The starting design was a nanobody modelled against a SnoaL-like domain-containing protein from Sphingomonadaceae.

Target sequence: MSLEGNKKVALEFFDAVASGDTARMGALMTDDATWWVIPSTVFSGLHQKNDFLAIVPQLFAEADGPFTFRFDDITAENNRVAITAKGHILMKSGKAYSSDYHFLLFFRDGKISAGKEYMDSAHVGEVFGFPEATVAA

Starting nanobody: QVQLQESGGGLVQAGGSLRLSCAASGSTSNIRITGWYRQAPGKEREFVAAITTSGRTYYADSVKGRFTISRDNAKNTVYLQMNSLKPEDTAVYYCAVIEYRGRIKVYWGQGTQVTVSS

Predicted structure:
């Protein structure tokens, strides 16, 4: 798969995310794909493919409008695609979620084999709540 | 920890109806959302419907108007009423709960087979 092919799959993947199309998201990911979210949010951690795909509909169940992405920069090298983007969704609570993202995607055979998601973790906390602090035993 | 038991699957003719149940047990007080997903052989697992603890619902476009998700809080059970079934609805149906105790954790049931004959 070419560098431009990987960029195209990455953009298609986020279009599927924005539309809540979990089957299309899954078709663009390898069977063993993982998704990592930056620490200090309720979504943080390393998620297996099906667990990650289950989380996406939660956003739409609480949404009062579409989730939109605007892609600023996209760069590909070797088996990786790096994207800067802005995401926006209005929640039924009345809160607006707007975040600047960085995604680093890893590819195998033209499919996403791993994703790393970076965003405004403080804003995630404001909209979705903060994780409980870990207390050492 | 949450344990989930699906039931209500089976064989049905096209145009028929089935009602699936997902009974949750264990530490259920932090469940935020319960959803139904399905996976046909050789296909990706796909979202079907979800319901929040407040009763808000969300459906995949392919099932809107045919499927209804509901909950019985007293029984810790979520239902999927499937009407006007089509052969393309044939799949293993999984329930999944999203527990929220400061951080999201997903729990899956074992799945129940739905087969819609033409």
């Amino acid at each position: 798969m070419s560098l431009e092919g990987n960029k195209k799959v990455a953009l298609e993947f986020f279009d599927a995310v924005a539309s809540g199309d979990t089957a299309r998201m899954g078709a663009l990911m390898t069977d063993d794909a993982t998704w990592w979210v930056i620490p200090s949010t309720v979504f943080s951690g390393l998620h297996q493919k099906n667990d990650f795909l289950a989380i996406v509909p939660q956003l739409f169940a609480e949404a009062d409008g579409p989730f939109t992405f605007r892609f600023d920069d996209i760069t590909a090298e070797n088996n990786r695609v790096a994207i800067t983007a802005k995401g926006h969704i209005l929640m039924k609570s009345g809160k607006a979620y707007s975040s600047d993202y960085h995604f680093l995607l890893f590819f195998r055979d033209g499919k996403i084999s791993a994703g790393k998601e970076y965003m405004d973790s403080a804003h995630v906390g404001e909209v979705f709540g903060f994780p409980e602090a870990t207390v050492a035993a | 920890q949450v344990q989930l038991q699906e039931s209500g699957g089976g064989l049905v003719q096209a145009g028929g109806s089935l009602r699936l149940s997902c009974a949750a047990s264990g530490s259920t007080s932090n469940i935020r959302i319960t959803g139904w997903y399905r996976q046909a052989p050789g296909k990706e697992r796909e979202f079907v419907a979800a319901i929040t603890t407040s009763g808000r619902t969300y459906y995949a476009d392919s099932v809107k108007g045919r499927f209804t998700i509901s909950r019985d809080n007293a029984k810790n059970t979520v239902y999927l009423q499937m009407n006007s079934l089509k052969p393309e609805d044939t799949a293993v149906y999984y329930c999944a709960v999203i527990e929220y105790r400061g951080r999201i954790k997903v729990y899956w049931g074992q799945g129940t087979q739905v087969t819609v004959s033409s």

Residues are numbered sequentially along each chain, not by an antibody scheme. All structures and effects on binding described here were computed, not measured.

The nanobody sat sideways, with framework residues Y37, F47 and W108 against the target's helical surface around T22, N50, A54 and P57. CDR1 met target Q58, and CDR2 reached target F60, A61 and E62. In CDR3, I104 paired its backbone with target V42 and rested its side chain on target F43 and I55.

## Variant 1: R101W + R103Q

This variant was predicted to bind worse than the start. Both CDR3 arginines had only grazed the target, R101 at E132 and R103 around V42 and S44, and their replacements did no more. Losing positive charge near the acidic target E132 may have mattered, but the contacts offered no clear explanation.

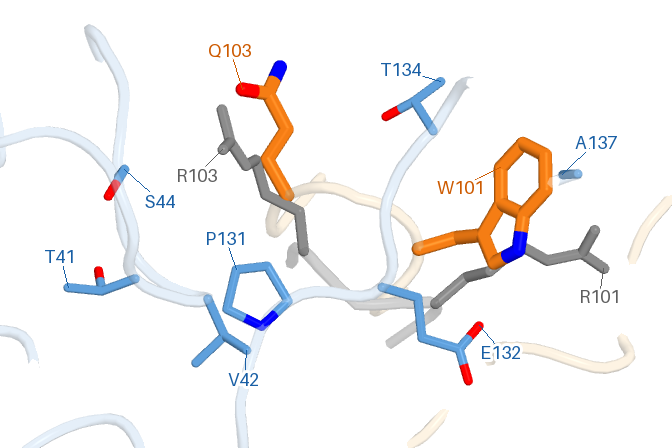
R101W + R103Q near target V42, S44 and E132, with old side chains gray, new ones orange and target residues blue. These views use one predicted model apiece and draw its polar contacts as dashes; the description keeps to bonds found in a majority of the models.

## Variant 2: I98L + R103K

The pair gave a predicted gain and became the running best. In CDR3, L98 kept the contact with target Q58 and added target I55, while K103 settled against target S44. Framework Y37 also gained a hydrogen bond to target Q58. Leucine branches farther from the backbone than isoleucine, which may have suited this patch, though either mutation could have been responsible.

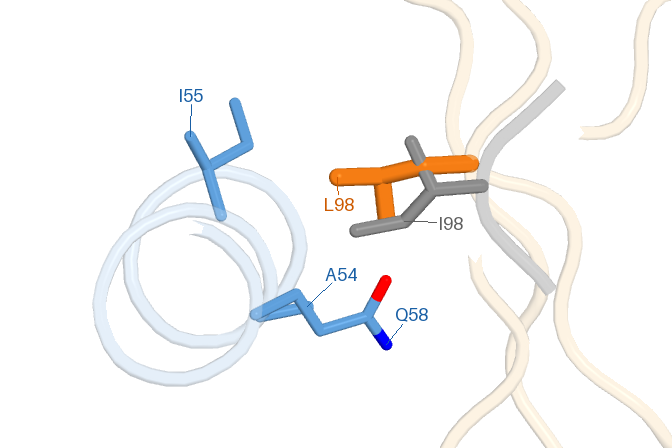
I98L beside target A54, I55 and Q58.

## Variant 3: G102Y + I104M

These CDR3 mutations ranked worse than the running best. M104 preserved isoleucine's contacts, and Y102, like glycine, only brushed target P131 and E132. However, binder L98 left target I55 and binder K103 left target S44, suggesting that the larger side chains shifted the loop.

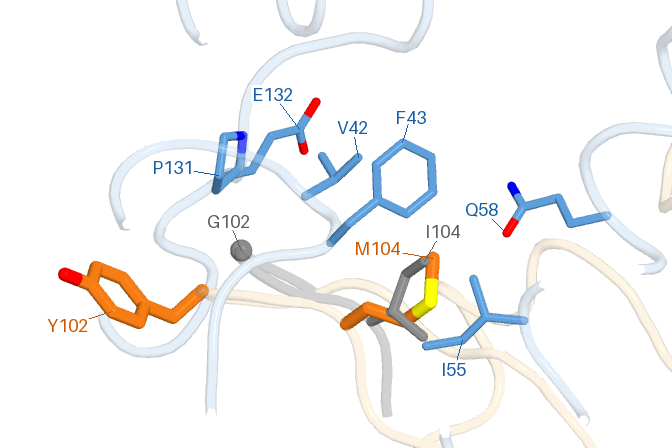
G102Y + I104M with target V42, F43, I55, P131 and E132.

## Variant 4: L98H + I104W

The result was a large predicted loss. The variant could not be placed reliably on the target, so its contacts were unknown. Both original side chains had leaned on target I55, and rigid rings plausibly fitted that shared space poorly.

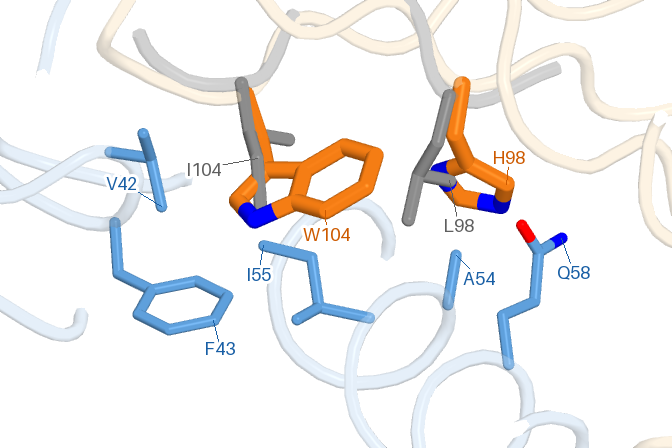
L98H + I104W laid onto the earlier design's pose, near target F43, I55 and Q58.

## Variant 5: S54R + Y100F

Predicted binding was essentially unchanged, and the running best stayed. Binder position 54, in CDR2, made no lasting contact as serine or arginine. In CDR3, F100 lay against target V42 as tyrosine had, suggesting that the hydroxyl was dispensable.

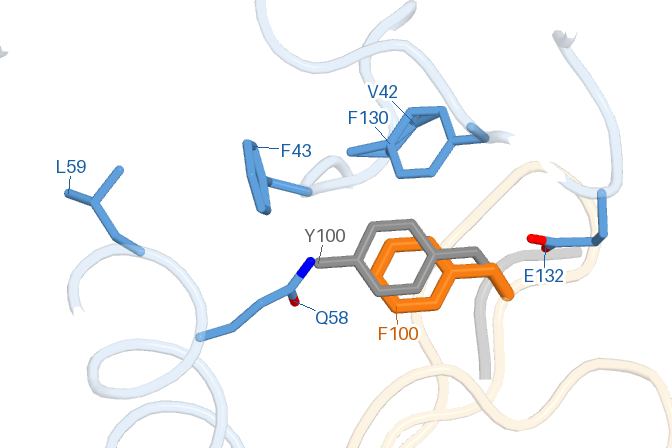
Y100F near target V42 and F43.

## Variant 6: R56G + G102P

This variant ranked level with the running best. Removing the CDR2 arginine cost a salt bridge to target E62 and packing on target K92, but binder R32 formed its own bridge to E62, perhaps compensating. P102 stayed at the fringe of the interface, as glycine had.

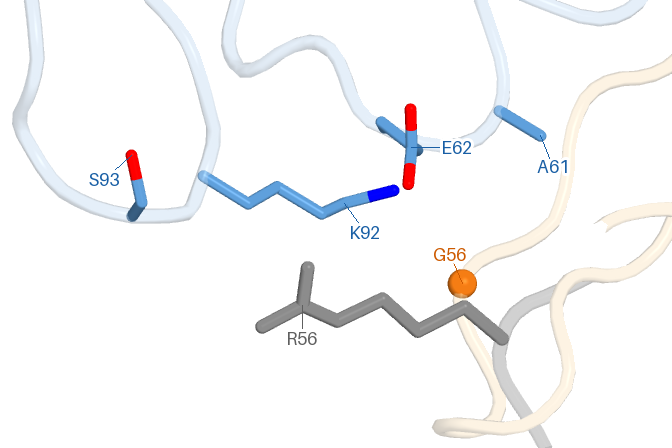
R56G beside target A61, E62 and K92.

## Variant 7: I33N + Y58L

The change was computed to be neutral. In CDR1, N33 still touched target Q58 and added a hydrogen bond to its backbone. In CDR2, L58 covered target F60 and A61 as tyrosine had, so an aromatic ring seemed unnecessary there.

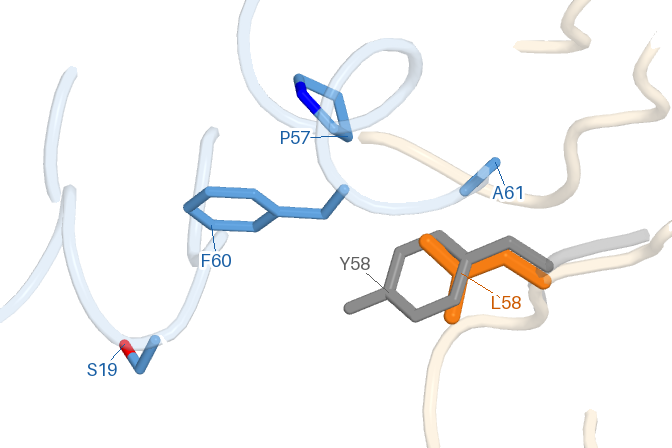
Y58L against target P57, F60 and A61.

## Variant 8: G35L + I104F

This combination was predicted to bind far worse. In CDR1, L35 pressed on target P57, while binder Y37 lost both that contact and its hydrogen bond to target Q58. F104 kept the backbone pairing but exchanged packing on target I55 for V42. Added bulk at either site may have displaced well-fitted neighbors.

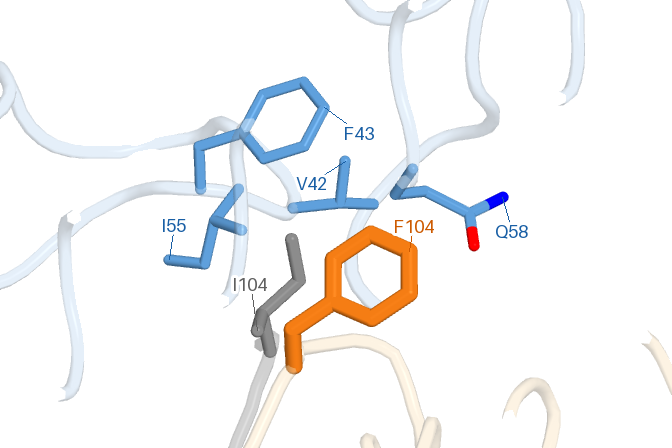
I104F among target V42, F43, I55 and Q58.

## Variant 9: Y58H + Y100F

The ranking hardly moved. Binder H58 retained the packing on target F60 and A61, and binder F100 again held target V42. Both sites appeared to accept a different ring without benefiting from it.

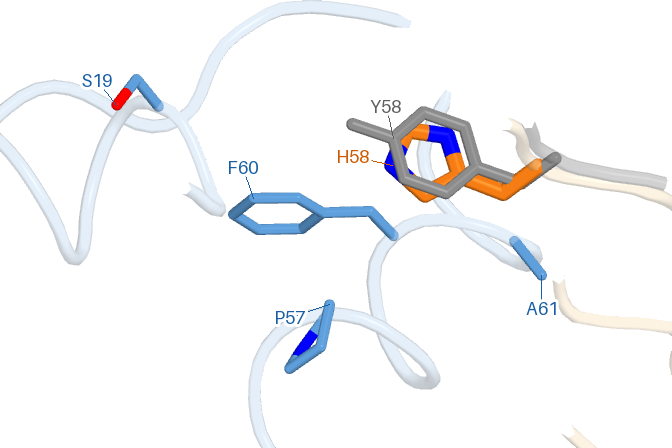
Y58H against target P57, F60 and A61.

## Variant 10: T52R + V106T

The pair was computed to be unfavorable. In CDR2, R52 turned a marginal contact into a hydrogen bond with target Q58 and a salt bridge with target E62. Yet binder Y37 lost its hold on target P57 and Q58, and T106 in CDR3 lost valine's contact with target I55. The new polar bonds apparently did not repay these losses.

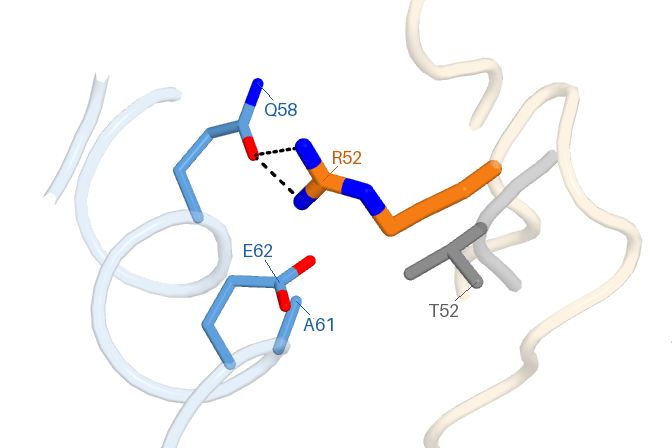
T52R near target Q58, A61 and E62.

## Variant 11: T34L + I104Y

A large predicted loss followed. In CDR1, L34 merely skimmed target Q58, as threonine had. Y104 behaved like the earlier phenylalanine, keeping target V42 and F43 but leaving I55. The repeated pattern pointed to the ring, although an effect of T34L on the binder's fold could not be excluded.

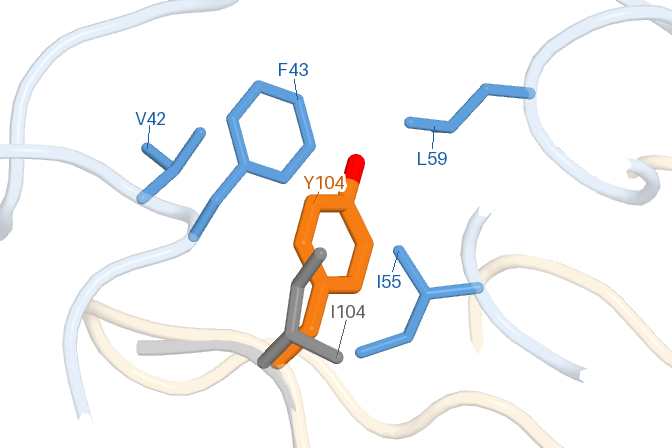
I104Y among target V42, F43, I55 and L59.

## Variant 12: I33M + G102L

This variant ranked worse. Binder M33 touched target Q58 just as isoleucine had, and binder L102 now lay against target E132. A hydrocarbon is a poor partner for a carboxylate, but the contacts alone did not account for the loss.

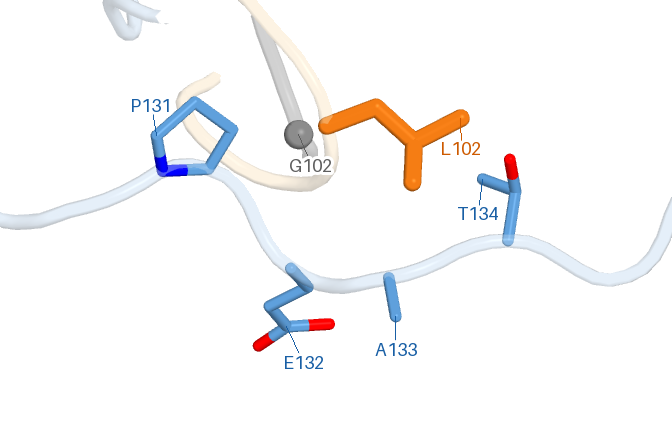
G102L beside target P131 and E132.

## Variant 13: I33F + K103T

The variant was predicted to bind better and became the running best. Binder F33 spread across target P57 as well as Q58, while binder T103 traded lysine's contact with target S44 for one with V42. A broad ring and a short branched side chain may both have improved nonpolar packing, enough to offset binder Y37 losing target P57 and Q58.

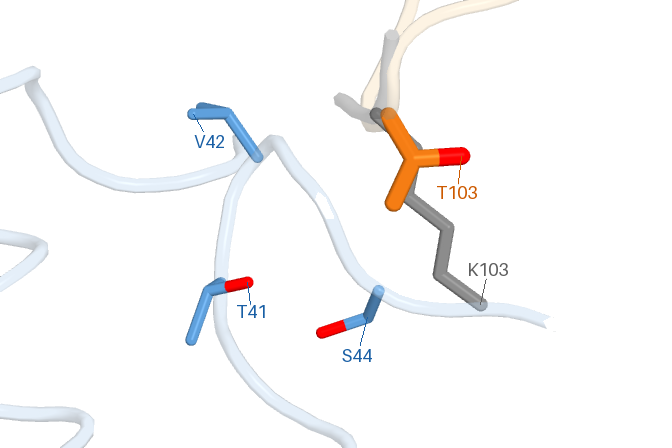
K103T near target T41, V42 and S44.

## Variant 14: Y58D + I104W

These mutations ranked far worse. Binder D58 lost target P57 and put a charge against the nonpolar F60 and A61. W104 reached target Q58 but gave up I55 and the backbone-to-backbone pairing with V42, although it still hydrogen-bonded to that backbone. Binder V106 also left target I55, consistent with an oversized ring pushing CDR3 away.

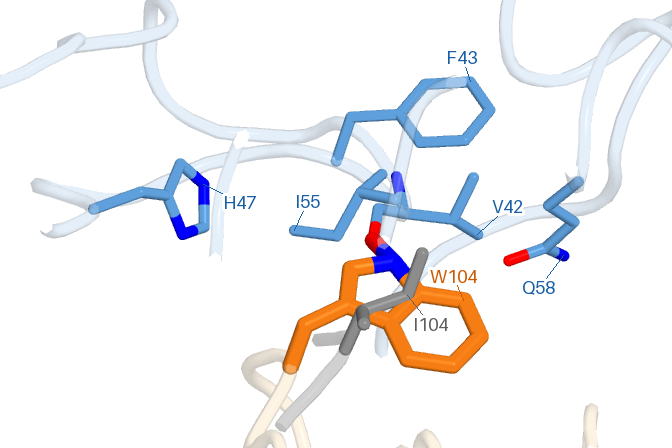
I104W among target V42, F43, I55 and Q58.

## Variant 15: L98N + G102Y

There was no clear predicted change. Leucine's packing on target A54, I55 and Q58 gave way to hydrogen bonds from N98 to the A54 backbone and to Q58. Binder Y102 leaned on target E132. A polar residue of leucine's size could apparently substitute when it found partners.

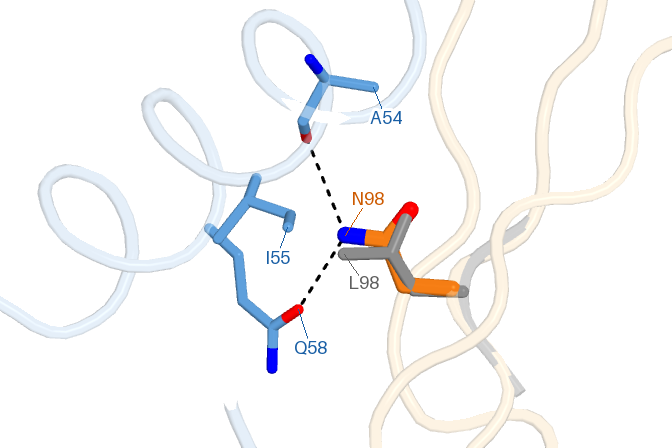
L98N beside target A54, I55 and Q58.

## Variant 16: T52S + I104V

The pair was computed to be favorable and became the running best. Binder S52 hydrogen-bonded to target E62, which threonine had scarcely reached, and the smaller V104 kept all of isoleucine's contacts. Binder F33 extended onto target L59, A61 and E62. Trimming these side chains may have let the surfaces settle closer, though their effects were not separated.

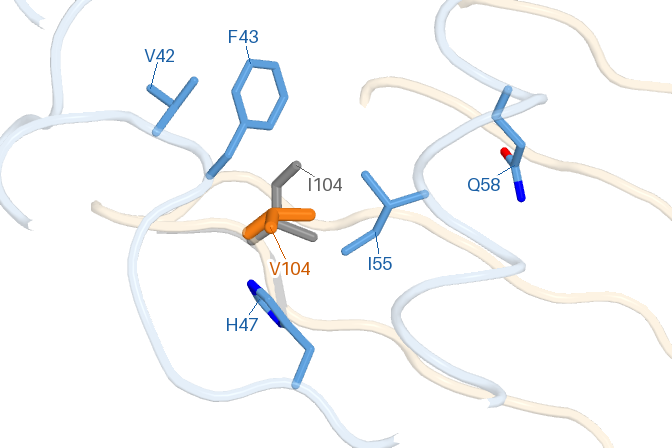
I104V among target V42, F43 and I55.

## Variant 17: L98P + R101Y

This variant was predicted to bind much worse. Binder P98 lost target I55, and Y101 gave up arginine's faint contact with target E132. In CDR1, F33 left target L59, and the backbones of T34 and G35 lost their hydrogen bonds to target Q58. Proline, which restricts the backbone and lacks an amide hydrogen, may have distorted CDR3 and the adjacent CDR1.

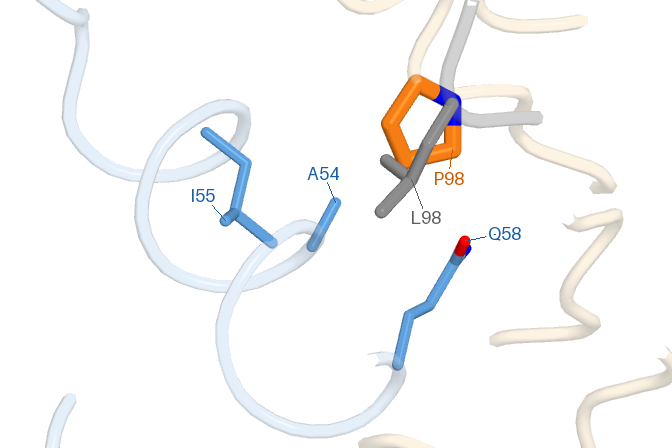
L98P beside target A54, I55 and Q58.

## Variant 18: R56Y + V106E

The outcome was a large predicted loss, with no dependable model of the complex. Binder R56 had bridged to target E62, though its earlier removal had been tolerated. Binder V106 had rested on target D51 and I55, so a glutamate there, facing like charge and a hydrophobic surface, was the likelier cause.

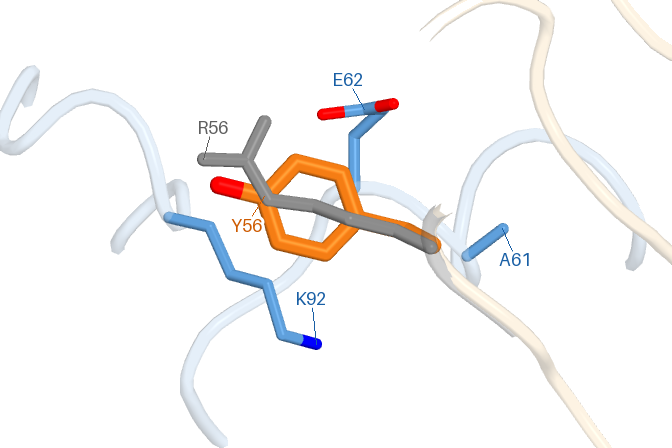
R56Y laid onto the earlier design's pose, near target A61, E62 and K92.

## What the target wants

The best design was variant 16, carrying I33F + T52S + I98L + R103T + I104V relative to the start. It ranked far better than the start, and its interface was predicted with confidence.

Final nanobody: QVQLQESGGGLVQAGGSLRLSCAASGSTSNIRFTGWYRQAPGKEREFVAAISTSGRTYYADSVKGRFTISRDNAKNTVYLQMNSLKPEDTAVYYCAVLEYRGTVKVYWGQGTQVTVSS

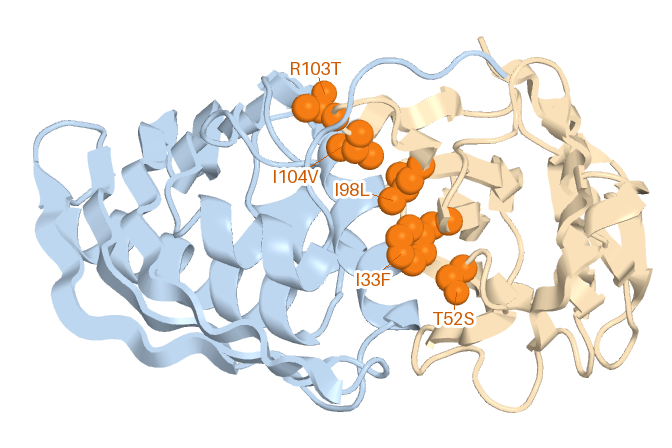
The final complex, with the target pale blue, the binder pale orange and side chains that differ from the start as orange spheres.

Since mutations came in pairs, single-position preferences remain inferences. The predictions favored compact aliphatic side chains around target F43 and I55: leucine at binder 98, valine at 106, and valine or isoleucine at 104, whose backbone paired with target V42. Binder 100 suited an aromatic ring against V42, and binder 103 a short threonine.

Along the target's Q58 to E62 stretch, they favored phenylalanine at binder 33, serine at 52 and an uncharged residue at 58, with room for target Q58 to hydrogen-bond to the binder backbone at 34, 35 and 96. Framework Y37, F47 and W108, never varied, supplied aromatic packing on the helices.

The predictions most consistently disfavored aromatic rings at binder 104. Bulk at 35, proline at 98, acidic residues at 58 or 106, and replacement of R101 also accompanied losses, while enlarging 102 never yielded a predicted gain.